User: I want to learn what makes an antibody Fv better against one target, the HTH arsR-type domain-containing protein from Cyanobacteriota.
Target sequence: MDVLAEYFKVFSEPNRLAVLDALRDGPLNVTAVVEHTGLSQALVSKHLKLLTIAGVVQRRPQGSLVFYEVSDRAVFRLITQAEKLLLATRRQQLDALAASL
Starting design, heavy-chain then light-chain: VH: EVQLQESGPSLVKPSQTLSLTCSVTGDSIINNSWSWIRKFPGNKLEYMGYIDFEGKTYYHPSLKSRISITRDTSKNQYYLQLNSVTTEDTATYYCARQGFKYWGQGTSVTVSS VL: DIVLTQSPATLSVTPGDSVSLSCRASQSVDGDLHWYQQKSHESPRLLIKYAFRLLSGIPSRFSGSGSGTDFTLSINSVETEDFGMYFCQQRYDEPLTFGGGTKLEIK

The two are predicted to dock like this:
Amino acid sequence: MDVLAEYFKVFSEPNRLAVLDALRDGPLNVTAVVEHTGLSQALVSKHLKLLTIAGVVQRRPQGSLVFYEVSDRAVFRLITQAEKLLLATRRQQLDALAASL
Amino acid sequence: EVQLQESGPSLVKPSQTLSLTCSVTGDSIINNSWSWIRKFPGNKLEYMGYIDFEGKTYYHPSLKSRISITRDTSKNQYYLQLNSVTTEDTATYYCARQGFKYWGQGTSVTVSS
Amino acid sequence: DIVLTQSPATLSVTPGDSVSLSCRASQSVDGDLHWYQQKSHESPRLLIKYAFRLLSGIPSRFSGSGSGTDFTLSINSVETEDFGMYFCQQRYDEPLTFGGGTKLEIK
Repeated sequence: MDVLAEYFKVFSEPNRLAVLDALRDGPLNVTAVVEHTGLSQALVSKHLKLLTIAGVVQRRPQGSLVFYEVSDRAVFRLITQAEKLLLATRRQQLDALAASL
Repeated sequence: EVQLQESGPSLVKPSQTLSLTCSVTGDSIINNSWSWIRKFPGNKLEYMGYIDFEGKTYYHPSLKSRISITRDTSKNQYYLQLNSVTTEDTATYYCARQGFKYWGQGTSVTVSS
Repeated sequence: DIVLTQSPATLSVTPGDSVSLSCRASQSVDGDLHWYQQKSHESPRLLIKYAFRLLSGIPSRFSGSGSGTDFTLSINSVETEDFGMYFCQQRYDEPLTFGGGTKLEIK
């Protein structure tokens, strides 16, 4: 459970999720991730490093540039399932509130 | 702001080669992958292929024998070449950036004798 | 190739109506399904990426739902600027493919 908990912590920061989402359409270098997310270069570099350490993304050197790509696209299925569960829970809470009125 | 602009001939004769240019401003083409898409009469869209950040290409299987996508990073342009065209290649041709948020305005190409 | 079937082919409505446009994939595309609007003489405009994520600047009356093979674009209270063609696109597997489109027209 400790290893799994550490893995889930990778996804617990909204800017890091935004950086990961920018890579969903294919590999990008830091300049492109900055443009896609609107985050500072320092913040983008920090989150790319954390995602790389966690094995969620990997570095691909190309000449003088470094591109980052998602190691396994299945990570997006995980995130989507979490979003679905959150929406279902909120609908149940809204339905319960409506029934008590 | 990222802008893409297609250019090339509006009329091509059957059996000739169609050559189009996409000029990119507001981004360097080495930062992304770049696509060609066409829209036939009757509103059918076809994805033709792309050139990636490494300069590698990927083509729709139906076009693979006669399509070529290339780039010139010094001009910040990429190109479509379609060989042996027929009237069935009559379409509006678009260039687009990875993610498909940014498209060119489109260029209409008619293939007829 | 993954075939995307959009229905209906044409949808005639009055401004203020709410509508749903269907896109069905021949095999699962997971959540890698995207929606475009195209008006006459314009390039396609990306509305929704990854089934439900609305792009910045797109009105909140647009929404998307679905996963796997069945996807829906919904427009709550259609406005006059919404009339035009709507296409779905999958990016799950190559070649990337588009649906045949739904024409949204004024009744």
How does the starting design sit?

Advisor: Nothing here was tested in a laboratory: the structures and the effects on binding are all a model's predictions. Residue numbers simply count along each chain.

In the model, the heavy-chain covers the target's 25–29 loop and nearby strands. Its Phe53 packs on target Pro27, Gln62 and Phe67, Glu54 forms a salt bridge with target Arg60, Arg97 pairs with target Glu35, and Gln98 hydrogen-bonds to the backbone of target Asp25. The light-chain lies over a charged helical face. Its Asp30 and Asp32 pair with target Arg77 and Arg73, Arg53 with target Asp21 and Glu83, and Arg91 with target Asp25, while Tyr50 packs on target Arg24.

User: Take heavy-chain Glu54Phe / light-chain Asp30Asn first. What happens?

Advisor: This design is strongly disfavored by the calculation, so the start remains the current lead. Glu54 and Asp30 each hold a salt bridge to a target arginine, and neither replacement carries a charge to keep it. That loss may contribute, but the model cannot place the variant reliably, so its new contacts are unknown and the two edits can't be separated.

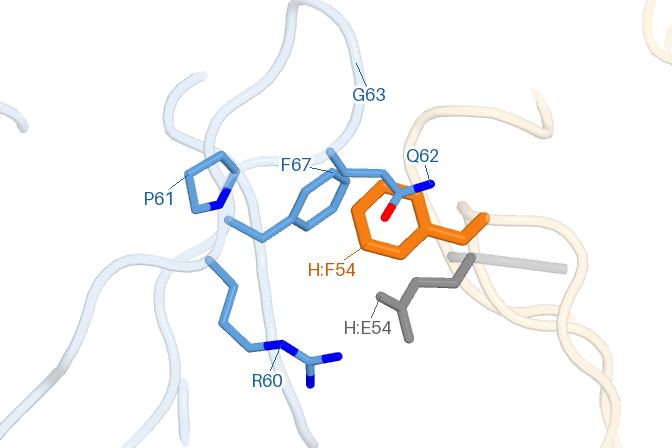
Heavy-chain Glu54Phe near target Arg60, Gln62 and Phe67, laid onto the earlier pose, with the old side chain gray, the new one orange and target residues blue. Here and below, any dashes link polar atoms that lie close in one sampled model; only those that persist from model to model count as bonds in the text.

User: And light-chain Lys49Ala / Tyr50Gln?

Advisor: Predicted affinity decreases sharply, and the lead is unchanged. Lys49 only grazes target Asp21, whereas Tyr50 packs on target Arg24 and hydrogen-bonds to target Asp25. Glutamine is polar but lacks the aromatic ring, a plausible part of the loss. Again the variant has no dependable pose, and the edits came as a pair.

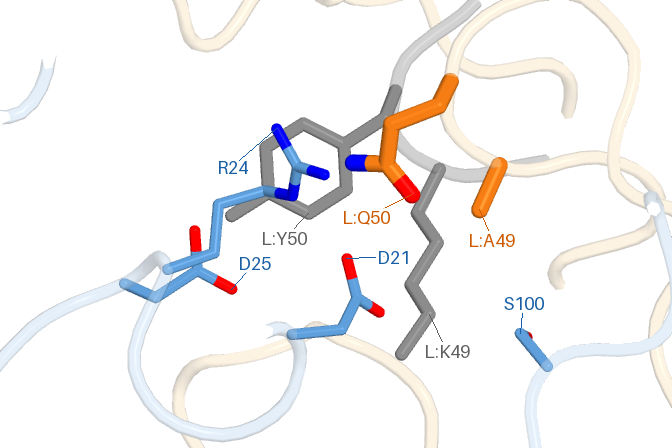
Light-chain Tyr50Gln and Lys49Ala beside target Asp21, Arg24 and Asp25.

User: Next, heavy-chain Phe53Tyr / light-chain Arg53His.

Advisor: This pair is superior by the score and becomes the current lead. Heavy-chain Tyr53 keeps the packing on target Pro27, Gln62 and Phe67. Light-chain His53 gives up the salt bridges to target Asp21 and Glu83, keeping a hydrogen bond to Glu83. Heavy-chain Glu54 also loses its salt bridge with target Arg60. One possible benefit is that Arg53 no longer sits near the like-charged target Arg24, but nothing here shows which edit helps.

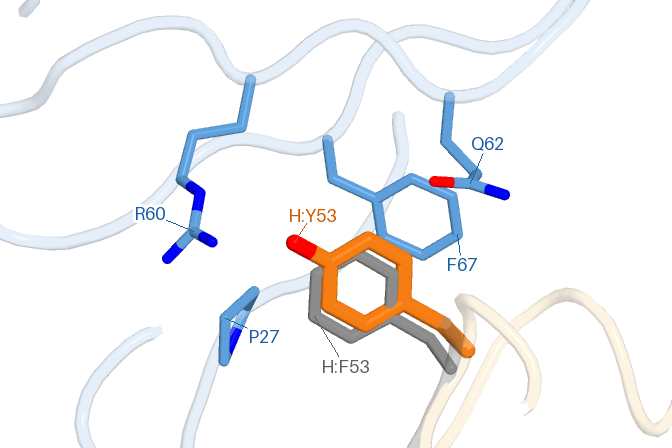
Heavy-chain Phe53Tyr against target Pro27, Gln62 and Phe67.

User: On that lead, what does heavy-chain Glu54Ala do?

Advisor: It is predicted to be beneficial, and it is carried forward. Glu54 was already without its salt bridge, and Ala54 still packs on target Gln62. Elsewhere, heavy-chain Arg97 loses its contacts with target His36, and Gln98 loses a hydrogen bond to the backbone of target Gly26. The contacts therefore don't explain the gain.

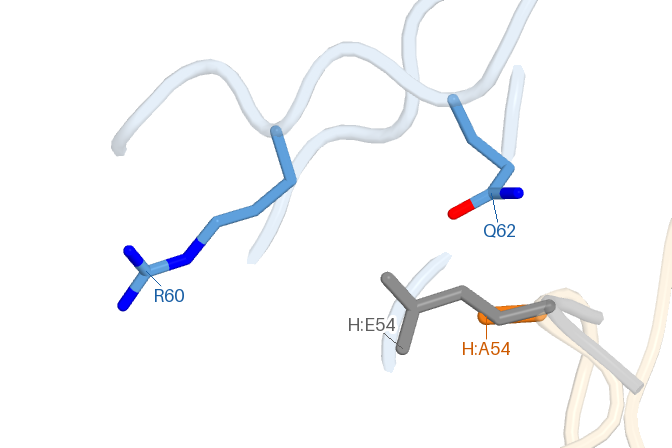
Heavy-chain Glu54Ala near target Arg60 and Gln62.

User: Now heavy-chain Asn32Arg.

Advisor: A predicted gain, and the new current lead. Asn32 makes only slight contact with target Leu28 and Ala32. Arg32 packs on both and adds a salt bridge to target Glu35, which probably helps because the charges are opposite. Heavy-chain Gln98 now hydrogen-bonds to the backbone of target Asp25, Gly26 and Pro27, though light-chain Lys49 loses a salt bridge to target Asp21.

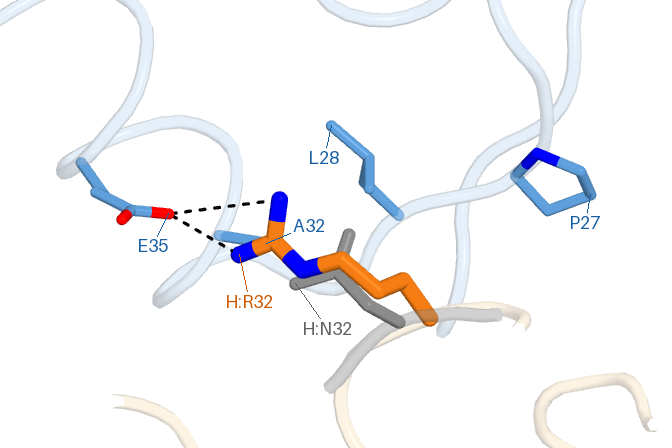
Heavy-chain Asn32Arg with target Leu28, Ala32 and Glu35.

User: What about heavy-chain Tyr53Met / light-chain Lys49Arg?

Advisor: By the score this design is far inferior, and the lead stays. Met53 still packs on target Pro27 and Phe67 and reaches Leu28, but it loses Gln62, and heavy-chain Ile30 comes off target Leu65. Light-chain Arg49 gains salt bridges to target Asp21 and Asp25, which evidently don't compensate. Losing the aromatic ring at heavy-chain 53 may matter, though the pairing leaves that unproven.

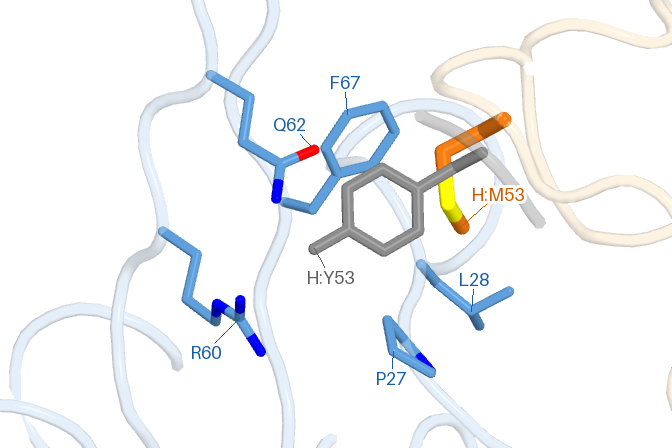
Heavy-chain Tyr53Met with target Pro27, Leu28, Gln62 and Phe67.

User: Light-chain Tyr50Arg, on its own?

Advisor: It is predicted to be deleterious, so Tyr50 stays. In the lead, Tyr50 packs on target Arg24 and Asp25 and hydrogen-bonds to Asp25 and to the backbone of Arg24. Arg50 gains a salt bridge to target Asp21 but loses those hydrogen bonds and places a second positive charge near Arg24. The new pairing seems not to repay what the tyrosine gave.

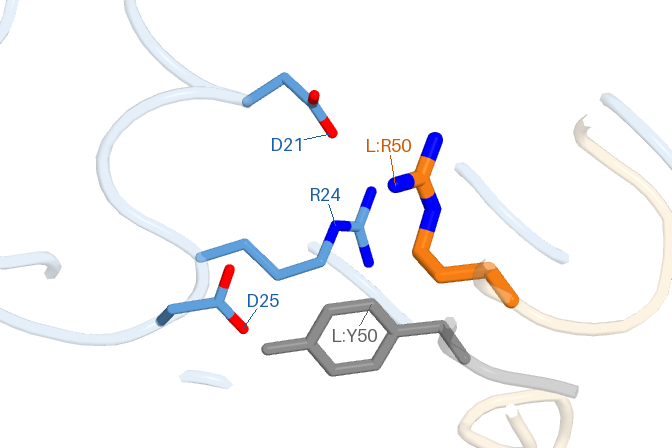
Light-chain Tyr50Arg among target Asp21, Arg24 and Asp25.

User: Then light-chain Asp32Asn.

Advisor: The prediction is neutral, and the lead is kept as it was. Asp32 has a salt bridge with target Arg73, while the uncharged Asn32 hardly meets that residue. This salt bridge apparently adds little to predicted binding.

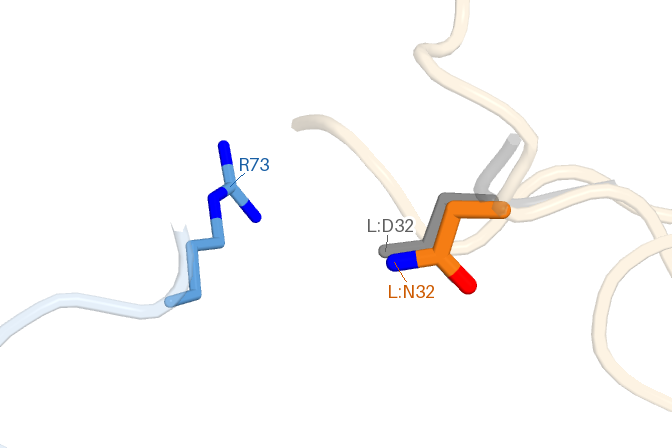
Light-chain Asp32Asn facing target Arg73.

User: How does heavy-chain Ala54His / Gln98Lys fare?

Advisor: Badly: a large predicted loss, and neither edit is kept. Ala54 packs on target Gln62, and Gln98 packs on target Asp25 and Gly26 while hydrogen-bonding to the loop's backbone. The model finds no trustworthy placement for the variant, so what replaces those contacts is unknown, as is each edit's share of the loss.

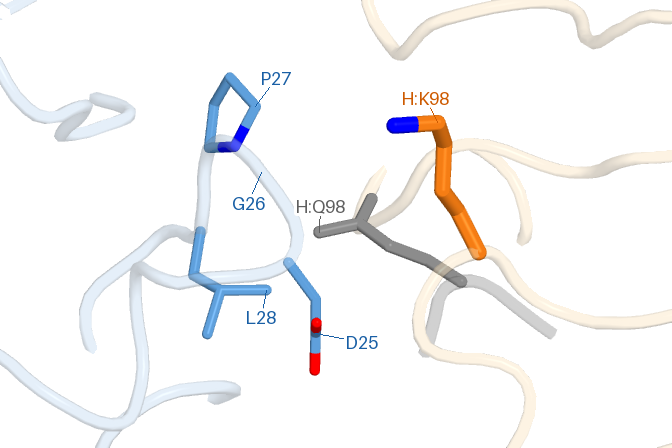
Heavy-chain Gln98Lys at target Asp25, Gly26 and Pro27.

User: Light-chain Tyr50Lys / Phe52His?

Advisor: Strongly disfavored by the calculation; the lead holds. Lys50 pairs with target Asp21 but loses the tyrosine's hydrogen bonds and sits near like-charged Arg24. His52 loses Phe52's packing on target Thr80. Both changes could contribute, and light-chain Asp30 also drops its salt bridge with target Arg77.

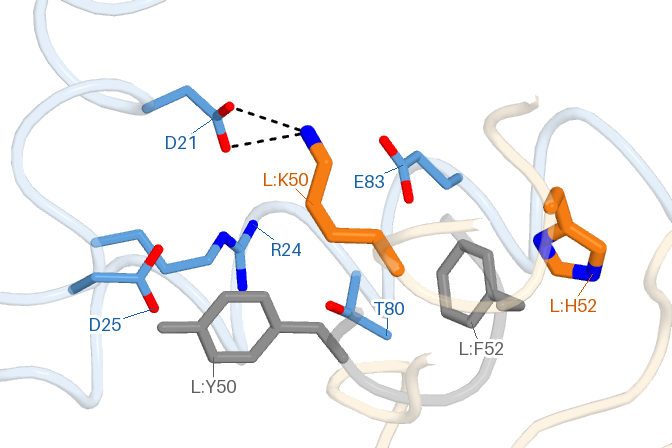
Light-chain Tyr50Lys and Phe52His near target Asp21, Arg24 and Thr80.

User: Now light-chain Tyr92Asp.

Advisor: There is essentially no predicted change, so the lead keeps Tyr92. That residue packs on target Arg73 and hydrogen-bonds to it through its own backbone. Asp92 offers a salt bridge to the same arginine instead, and the two kinds of contact seem roughly to balance.

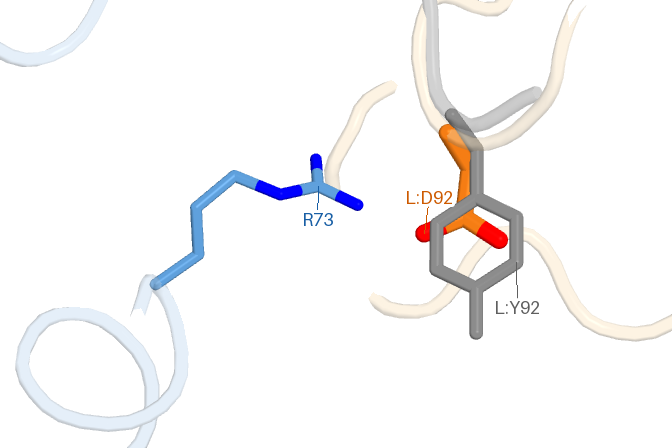
Light-chain Tyr92Asp at target Arg73.

User: And heavy-chain Gly99Lys?

Advisor: Predicted affinity decreases greatly, and Gly99 is retained. It only brushes target Asp25, so few contacts were at stake. Lysine's opposite charge might look suited to that aspartate, but its much larger side chain may not fit here. The variant lacks a reliable pose, so that remains a guess.

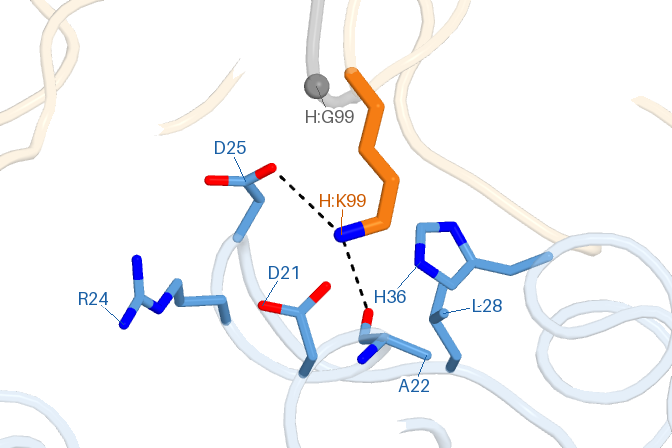
Heavy-chain Gly99Lys around target Asp25, Leu28 and His36.

User: Heavy-chain Gln98Gly, as a single edit?

Advisor: Far inferior by the score, and set aside. Gln98 packs on target Asp25 and Gly26, and its side chain hydrogen-bonds to the backbone of Asp25, Gly26 and Pro27. Glycine has no side chain to do this and makes no steady contact, which likely accounts for much of the loss. One new hydrogen bond, from heavy-chain Arg32 to the backbone of target Ala32, doesn't make up for it.

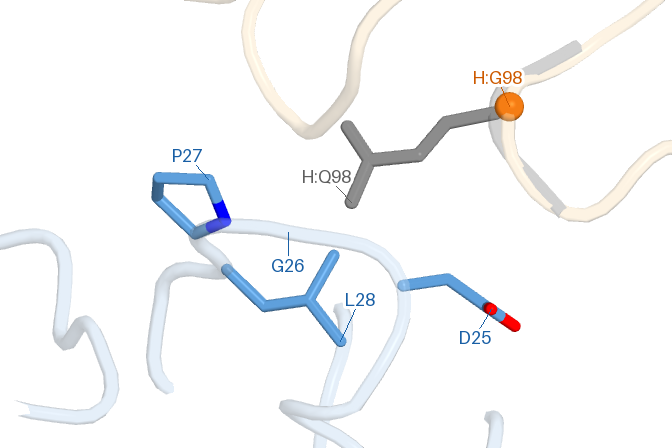
Heavy-chain Gln98Gly at target Asp25, Gly26 and Pro27.

User: What of heavy-chain Arg32Gly / light-chain Asp32Tyr?

Advisor: A severe predicted loss leaves the lead in place. Glycine can't supply Arg32's salt bridge to target Glu35 or its packing on Leu28 and Ala32, and tyrosine can't keep Asp32's charge pairing with target Arg73. The first loss may weigh more, since light-chain Asp32Asn was neutral, but no confident structure is available to check.

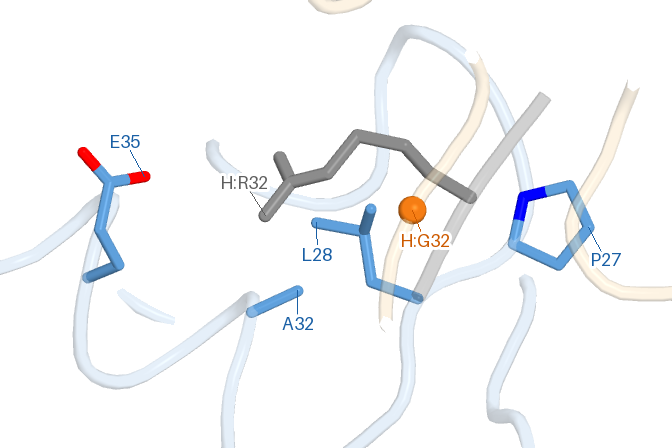
Heavy-chain Arg32Gly near target Leu28, Ala32 and Glu35.

User: Light-chain Tyr50Leu / Tyr92Gln?

Advisor: This one is predicted to be highly deleterious, and it is dropped. Leu50 still packs on target Arg24 but, being nonpolar, can't replace the tyrosine's side-chain hydrogen bonding. Gln92 barely reaches target Arg73 and Arg77. Light-chain Lys49 regains a salt bridge to target Asp21, without rescuing the design. The edits' shares can't be divided.

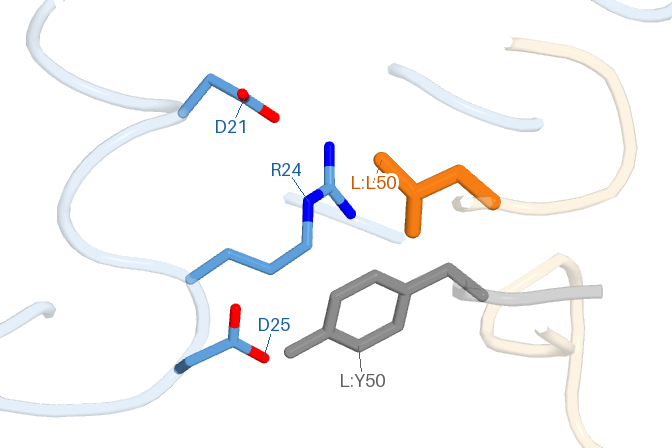
Light-chain Tyr50Leu with target Asp21, Arg24 and Asp25.

User: And light-chain Phe52Tyr / Arg91Phe?

Advisor: The calculation disfavors it, so the lead stands. Tyr52 packs on target Thr80 just as Phe52 does. Phe91 has no charge, so the salt bridge from Arg91 to target Asp25 disappears, a likely contributor. Light-chain Lys49 picks up a salt bridge to that same aspartate, yet the design still scores lower.

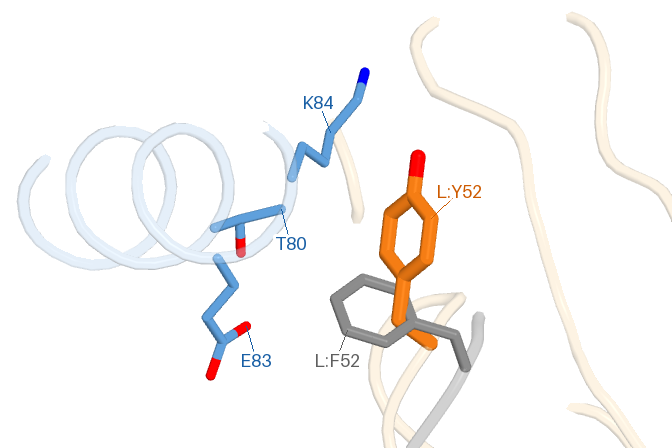
Light-chain Phe52Tyr by target Thr80, Glu83 and Lys84.

User: Which design is best overall, and what does this target want from a binder?

Advisor: The best is the lead carrying heavy-chain Asn32Arg, Phe53Tyr and Glu54Ala with light-chain Arg53His. It is predicted to be far superior to the start.
Final design: VH: EVQLQESGPSLVKPSQTLSLTCSVTGDSIINRSWSWIRKFPGNKLEYMGYIDYAGKTYYHPSLKSRISITRDTSKNQYYLQLNSVTTEDTATYYCARQGFKYWGQGTSVTVSS VL: DIVLTQSPATLSVTPGDSVSLSCRASQSVDGDLHWYQQKSHESPRLLIKYAFHLLSGIPSRFSGSGSGTDFTLSINSVETEDFGMYFCQQRYDEPLTFGGGTKLEIK

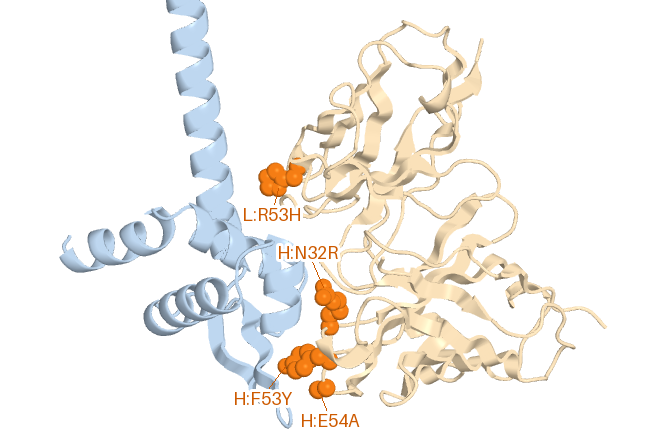
The whole final complex, target pale blue and binder pale orange, with the side chains that differ from the start as orange spheres.

The predictions favor a heavy-chain that grips the target's 25–29 loop. Position 98 wants glutamine, whose side chain reaches the loop's backbone; glycine alone costs a great deal. Position 32 favors arginine, which can pair with target Glu35. Position 53 suits an aromatic residue over target Pro27, Gln62 and Phe67, although methionine was tried only alongside another edit. Position 54 favors small alanine; phenylalanine and histidine appear only in losing pairs. Position 99 should stay glycine, as lysine there is strongly disfavored.

On the light-chain, position 50 wants tyrosine, which combines packing with hydrogen bonds at target Arg24 and Asp25. Arginine alone is worse, and glutamine, lysine and leucine all sit in losing pairs. Arg91, pairing with target Asp25, looks worth keeping, with less certainty. Positions 32 and 92 are more forgiving: Asp32Asn and Tyr92Asp are each neutral.

Avoid trading Tyr50 for a positive charge beside target Arg24, stripping side chains from the loop contacts, or assuming that any new salt bridge will pay for lost packing and hydrogen bonds.